An aspartate on a helix stood at the centre of this site, with two loops of a nanobody gathered around it. It belonged to our target, the hypervirulence associated protein TUDOR domain-containing protein.

The target sequence: MSEEFKQGDKVEWKTSQGKTTGEVEKKLTSPTEIKGHHVAASKDHPEYLVKSEKTGKEAAHKPDALDKVEE

The starting nanobody: QVQLVETGGGLVQPGGSLRLSCTASGFDFSYYGMNWVRQAPGKGLEWLSRIKGSDGTTKYADSVKGRFTISRDNAKNTLYLQMNSLQPDDTAVYFCARNGLYATTNVKNLASWGQGTQVTVSS

The two are predicted to dock like this:
């Protein structure tokens, strides 16, 4: 059983316009900036960079905000 | 160090209601999703509901959808389960449990568990 997402995982998350889907790009374990937004990631509280399949835009999300899309 | 303590169980008549609470300590409550799971006498664990820490989004097992409502108060580190229209086959020990890193409905992937609280639905 996997306790974490990996690159290429299909995920969905909620936006102001509804649910969207995309892929996990990488795990973030240290503070960084994504598209001008501060991301307070750490090893104890990681975040994931995701890329929307509809728009191609990247964003960081907490693991709890992402749902795996199972096939 | 992680502690989850359930309260609010008891005896209730069919059709009645109960509200369960789960008080959390020892971790950043708002970072993690939280779950309710039950175990009826002589049966395995049944996942009931989860609520995300990120945005409060909920999910329910079909067996309780429409009757049970999960909620959380991050300021109080407390998870709730409002149970309505209770029936005898809702009799079980009810547990709160914390997610690991991400949302899941699989009980084998839940990281930390409370001791449970008994709910008995009987005439």
């Amino acid at each position: 059983m996997s306790e974490e997402f990996k690159q290429g995982d299909k995920v969905e998350w909620k936006t102001s316009q509804g649910k969207t889907t995309g892929e996990v790009e990488k795990k973030l374990t240290s503070p960084t900036e994504i598209k001008g937004h501060h991301v307070a990631a750490s090893k104890d509280h990681p975040e994931y960079l995701v890329k929307s399949e509809k728009t191609g835009k990247e964003a960081a999300h907490k693991p709890d905000a992402l749902d795996k899309v199972e096939e | 160090q992680v502690q989850l303590v359930e309260t609010g169980g008891g005896l209730v008549q069919p059709g009645g209601s109960l509200r369960l609470s789960c008080t959390a300590s020892g971790f950043d409550f708002s970072y993690y999703g939280m779950n309710w799971v039950r175990q009826a006498p002589g049966k395995g664990l049944e996942w009931l509901s989860r609520i995300k820490g990120s945005d409060g989004t909920t999910k329910y097992a079909d067996s309780v959808k429409g009757r049970f409502t999960i909620s959380r108060d991050n300021a109080k580190n407390t998870l709730y389960l409002q149970m309505n229209s209770l029936q005898p086959d809702d009799t079980a020990v009810y547990f709160c449990a914390r997610n690991g890193l991400y949302a899941t409905t699989n009980v084998k992937n839940l990281a930390s568990w409370g001791q449970g609280t008994q709910v008995t639905v009987s005439s």

Every structure and every shift in binding described here was computed, and none was checked by experiment. Residues are numbered sequentially along each chain, without an antibody numbering scheme.

That aspartate was the target's Asp64. In the starting model, it formed hydrogen bonds with the backbone of the binder's Gly33 in CDR1, and of Gly53 and Ser54 in CDR2. Nearby, binder Lys52 made a salt bridge with target Asp67. Binder Tyr31 lay against the target's His45, Lys62 and Pro63, while Tyr102 in CDR3 covered the target's Glu3, Glu4, Phe5 and Pro63.

## Candidate 1: positions 53 and 100

Aspartate in place of Gly53, together with alanine in place of Gly100, was predicted to impair binding. Gly53 had bonded to target Asp64 through its backbone, whereas Gly100 in CDR3 had no lasting contact. The new candidate could not be placed reliably on the target. Repulsion between neighbouring aspartates was a plausible cause, but the two substitutions were not separated. The starting design remained the running best.

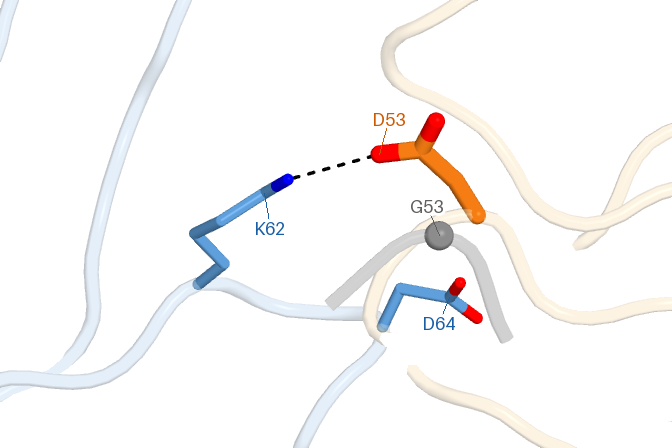
Aspartate (orange) in place of Gly53 (gray), with the target's Lys62 and Asp64 in blue. Dashes in these pictures mark polar contacts in a single prediction; only those that persist from model to model count as bonds in the text.

## Candidate 2: position 33

Serine in place of Gly33 was predicted to improve binding. The backbone hydrogen bond to target Asp64 survived, and the new hydroxyl added its own, probably because serine was small enough to approach the carboxylate without crowding it. Elsewhere, binder Lys52 gained a hydrogen bond to the Asp64 backbone, and binder Tyr32 and Ser54 settled against target His45 and Lys62, respectively. This became the running best.

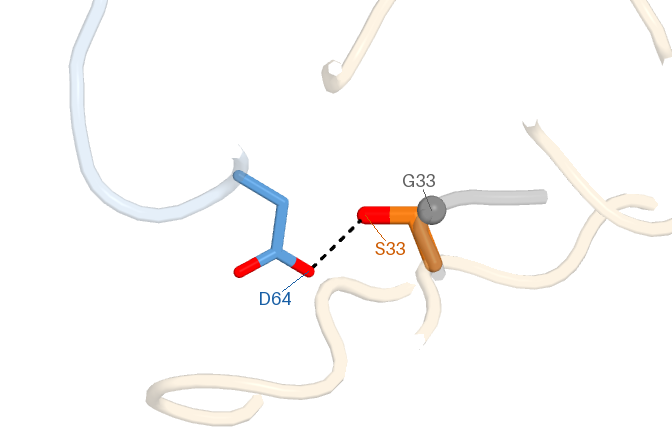
Serine in place of Gly33, with target Asp64.

## Candidate 3: position 32

With histidine in place of Tyr32, the prediction was impaired binding. The CDR1 tyrosine had rested against target His45 and hydrogen-bonded to it. The smaller ring did neither and only grazed target Asp64. Binder Asp28 picked up a hydrogen bond to His45, but Tyr31 came away from target Pro63. Tyrosine's reach apparently mattered, and it stayed.

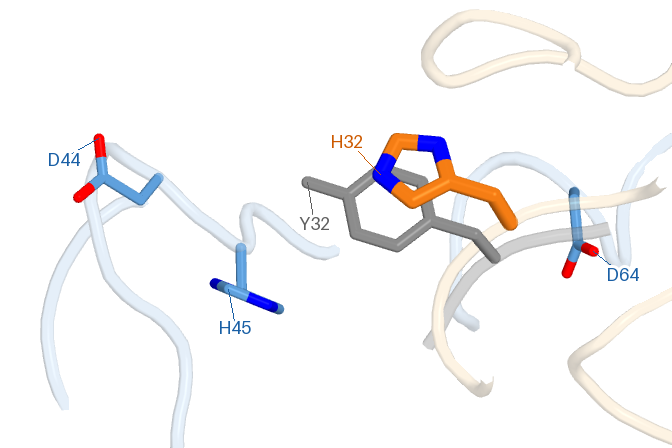
Histidine in place of Tyr32, with target Asp44, His45 and Asp64.

## Candidate 4: positions 33 and 52

Alanine in place of Ser33 and arginine in place of Lys52 were predicted to impair binding severely. Both original residues had engaged target Asp64, and the lysine had also paired with Asp67. No dependable model of the complex emerged, so contacts could not show how the missing hydroxyl and the bulkier cation each contributed. Neither was kept.

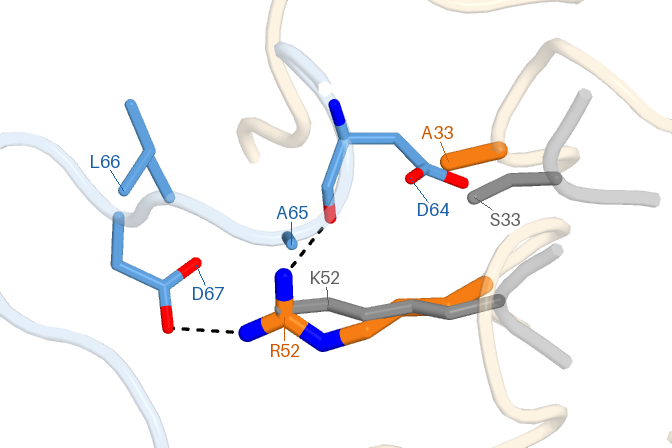
Alanine in place of Ser33 and arginine in place of Lys52, with target Asp64 through Asp67.

## Candidate 5: positions 32 and 52

Glutamine in place of Tyr32, combined with arginine in place of Lys52, was predicted to impair binding greatly. The pair removed the aromatic ring that had met target His45 and reshaped the charge facing target Asp67. The binding arrangement became uncertain, leaving the cause unresolved, and the running best stood.

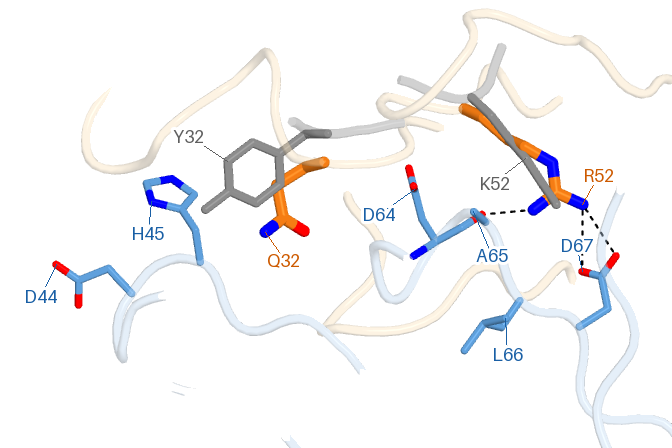
Glutamine in place of Tyr32 and arginine in place of Lys52, with target residues including His45, Asp64 and Asp67.

## Candidate 6: position 52

Asparagine in place of Lys52 was predicted to impair binding. It still touched target Asp64 and bonded to its backbone, but a short, neutral amide could not maintain the salt bridge with Asp67. Binder Asn109 also lost a hydrogen bond to target Glu3. The missing charge pair was the likeliest explanation, and lysine was retained.

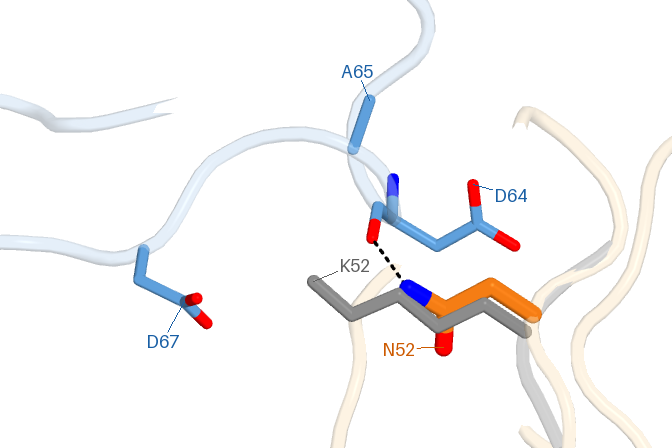
Asparagine in place of Lys52, with target Asp64, Ala65 and Asp67.

## Candidate 7: position 54

Sharply impaired binding was the prediction for tryptophan in place of Ser54. Serine had nestled against the target's Lys62 and Ala65, bonding to Asp64 through both backbone and hydroxyl. With tryptophan, no trustworthy placement was found. The indole was probably too large for that space, and serine remained.

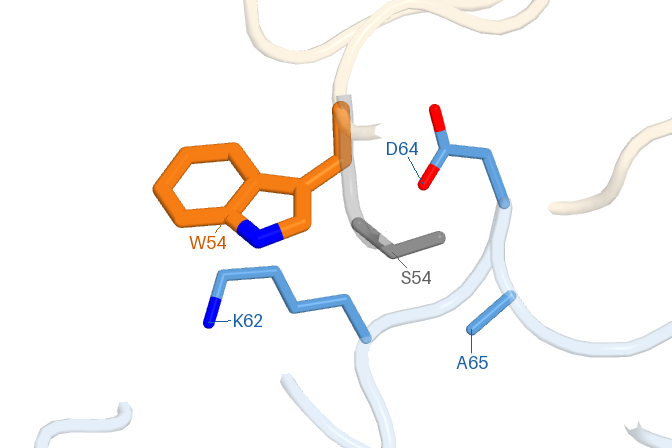
Tryptophan in place of Ser54, with target Lys62, Asp64 and Ala65.

## Candidate 8: position 33

Asparagine in place of Ser33 was predicted to impair binding heavily. Serine had held target Asp64 by backbone and side chain, whereas this candidate yielded no convincing complex and was dropped. Asparagine can also donate hydrogen bonds, which suggested that size and geometry counted here as well as polarity.

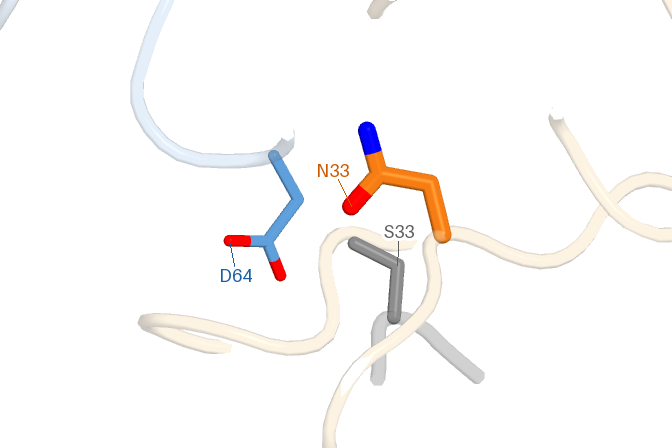
Asparagine in place of Ser33, with target Asp64.

## Candidate 9: positions 102 and 109

Two CDR3 substitutions, isoleucine in place of Tyr102 and histidine in place of Asn109, were together predicted to improve binding. Isoleucine stayed against the target's Glu3, Glu4 and Phe5, giving up tyrosine's contacts with Tyr48 and Pro63. Histidine preserved the hydrogen bond to Glu3 and also leaned against that residue.

Farther away, binder Asp55 gained a salt bridge and Thr57 a hydrogen bond, both with target Lys14, although Tyr32 no longer packed against target His45. The benefit could have come from either substitution or from this wider adjustment. Both entered the running best.

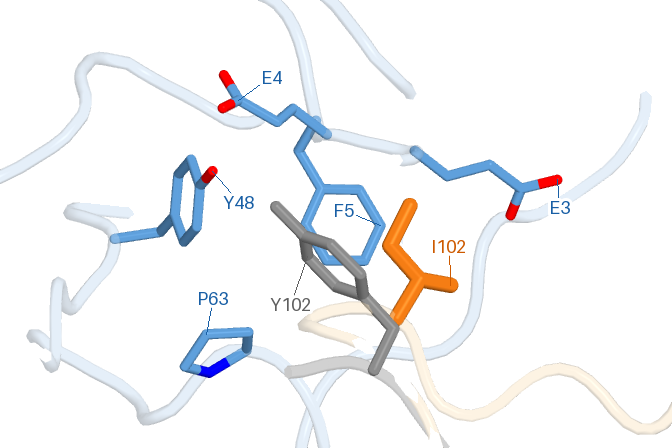
Isoleucine in place of Tyr102, with target Glu3, Glu4, Phe5, Tyr48 and Pro63.

## Candidate 10: positions 53 and 102

Lysine in place of Gly53, alongside methionine in place of Ile102, was predicted to impair binding severely. Glycine had bonded to target Asp64 and isoleucine had covered Glu3 through Phe5, but the new complex was too uncertain to interpret. A long side chain may have crowded the CDR2 loop, though methionine could have contributed. Both were left behind.

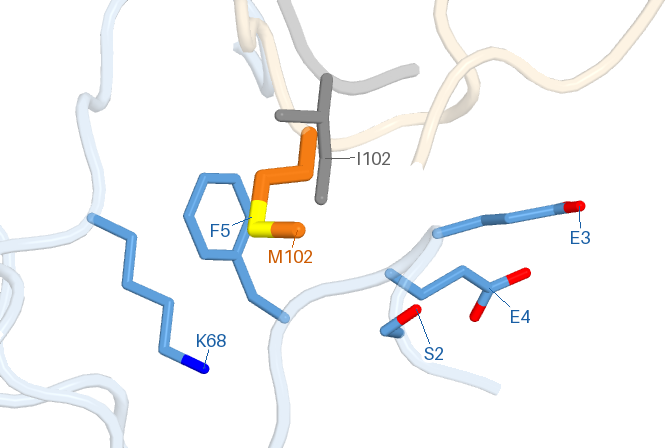
Methionine in place of Ile102, with target residues including Glu3, Glu4 and Phe5.

## Candidate 11: position 109

For lysine in place of His109, the prediction was improved binding. Contact with target Glu3 persisted, and histidine's hydrogen bond gave way to a salt bridge. Lysine is positively charged at neutral pH while histidine is mostly uncharged, so it probably complemented the glutamate better. Lys109 joined the running best.

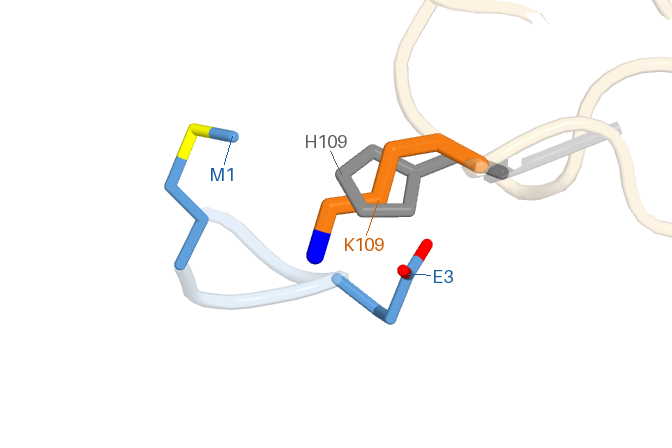
Lysine in place of His109, with target Met1 and Glu3.

## Candidate 12: position 106

Glutamine in place of Asn106 was predicted to leave binding essentially unchanged. Neither amide made persistent contact with the target from this CDR3 position, so the extra methylene apparently had little to act on. Asparagine stayed.

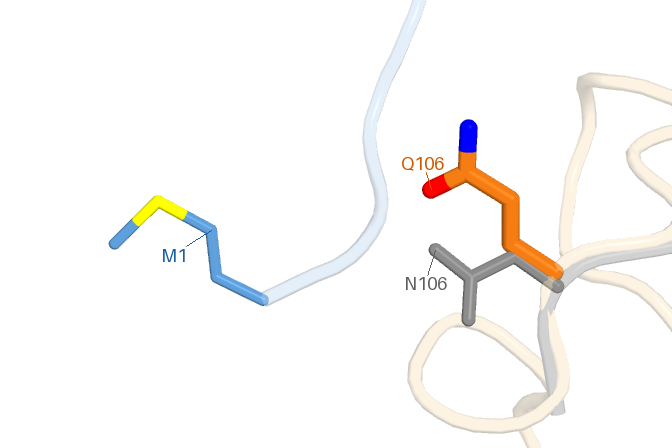
Glutamine in place of Asn106, with target Met1.

## Candidate 13: positions 53 and 102

Asparagine in place of Gly53 and arginine in place of Ile102 were predicted to impair binding greatly. Asparagine kept the backbone bond to target Asp64, while arginine gained a salt bridge with Glu3 and lost touch with Glu4. Binder Ser54 gained packing against Asp64, but Ser33 lost its backbone bond to that residue, and Thr57 its bond to target Lys14.

The new charge pair evidently did not offset the disruption, and neither substitution was kept. Every replacement of Gly53 had fared poorly, though always in company with another change.

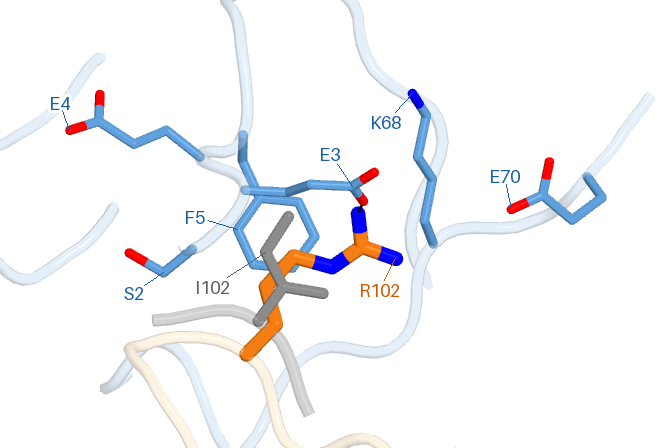
Arginine in place of Ile102, with target residues including Glu3, Glu4 and Phe5.

## Candidate 14: position 52

On its own, arginine in place of Lys52 was predicted to make little difference to binding. It preserved the salt bridge with target Asp67 and the bond to the Asp64 backbone. Its packing against Asp64 disappeared, as did the bond from binder Thr57 to target Lys14, while binder Leu101 gained a backbone bond with Asp64.

Either cation therefore seemed acceptable. Arginine alone was unlikely to explain candidates 4 and 5, although their CDR3 differed from this one. The running best kept lysine.

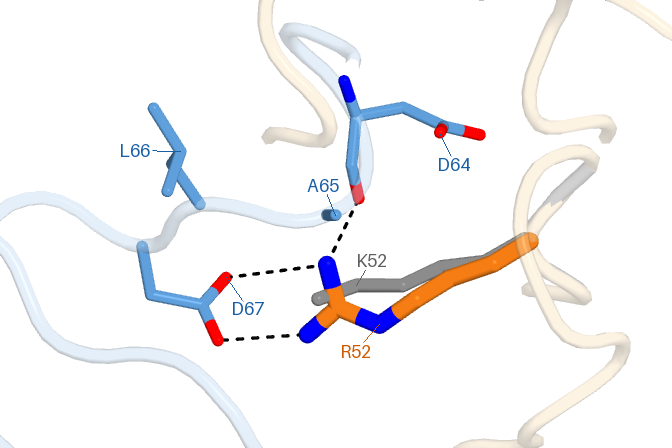
Arginine in place of Lys52, with target Asp64 through Asp67.

## Candidate 15: position 33

Alanine in place of Ser33 was predicted to impair binding. The backbone bond to target Asp64 remained, but the side-chain bond vanished. Because alanine is serine without its hydroxyl, this was the cleanest sign that the hydroxyl accounted for serine's advantage. Serine was retained.

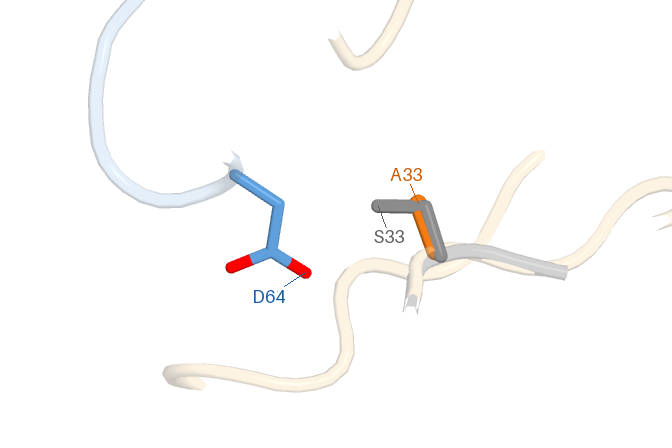
Alanine in place of Ser33, with target Asp64.

## Candidate 16: position 54

Arginine in place of Ser54 was predicted to impair binding drastically. It still touched target Lys62 but lost Ala65 and the hydrogen bonds to Asp64. Binder Ser33 and Ala103 also let go of Asp64. New bonds from binder Asp28 to target His45, and from the CDR3 backbone to target Glu3, did not compensate. As with tryptophan, bulk seemed to disrupt the fit around the aspartate, and the substitution was discarded.

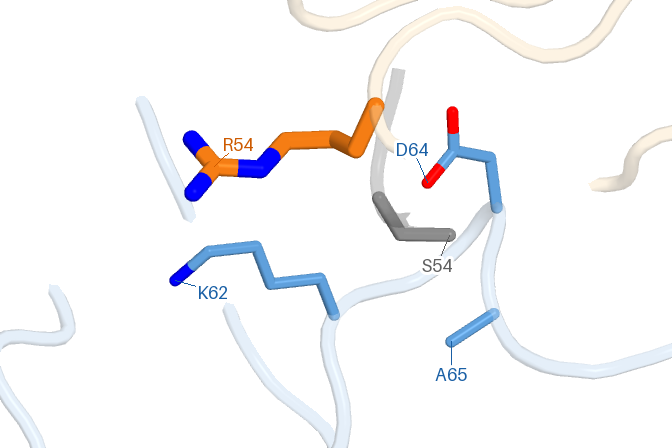
Arginine in place of Ser54, with target Lys62, Asp64 and Ala65.

## What the predictions favored

Candidate 11 was the best overall, with a confidently modelled interface and far better predicted binding than the start. It carried serine in place of Gly33, isoleucine in place of Tyr102 and lysine in place of Asn109.

Its sequence: QVQLVETGGGLVQPGGSLRLSCTASGFDFSYYSMNWVRQAPGKGLEWLSRIKGSDGTTKYADSVKGRFTISRDNAKNTLYLQMNSLQPDDTAVYFCARNGLIATTNVKKLASWGQGTQVTVSS

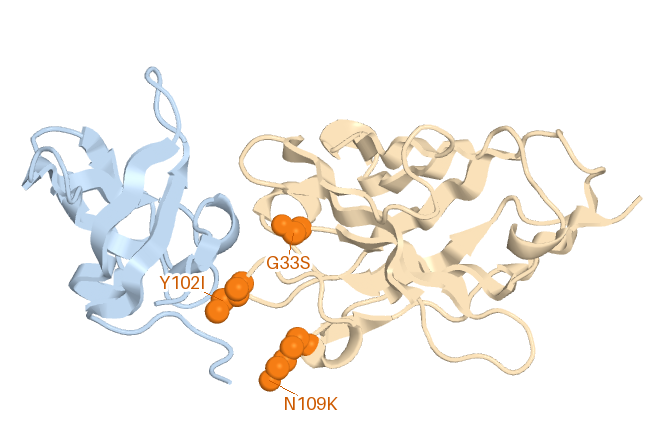
The final complex, with the target in pale blue, the binder in pale orange and side chains that differ from the start as orange spheres.

Above all, the predictions favored small residues offering hydrogen bonds to target Asp64: serine at binder positions 33 and 54 and, less certainly, glycine at 53. Around that core they favored complementary charges, with lysine or arginine at 52 facing target Asp67 and lysine at 109 facing target Glu3. Binder Asp55 and Thr57 also met target Lys14, although neither was varied.

For packing, the best model set binder Tyr31 and Leu101 against the target's His45, Pro46 and Pro63 patch, and hydrophobic Ile102 along target Glu3 through Phe5. Tyrosine was preferred at 32. The changes to avoid, according to these predictions, were enlarging the small residues around Asp64, removing the hydroxyl at 33 or the charge at 52, and gaining a peripheral contact at the expense of the hydrogen bonds to that central aspartate.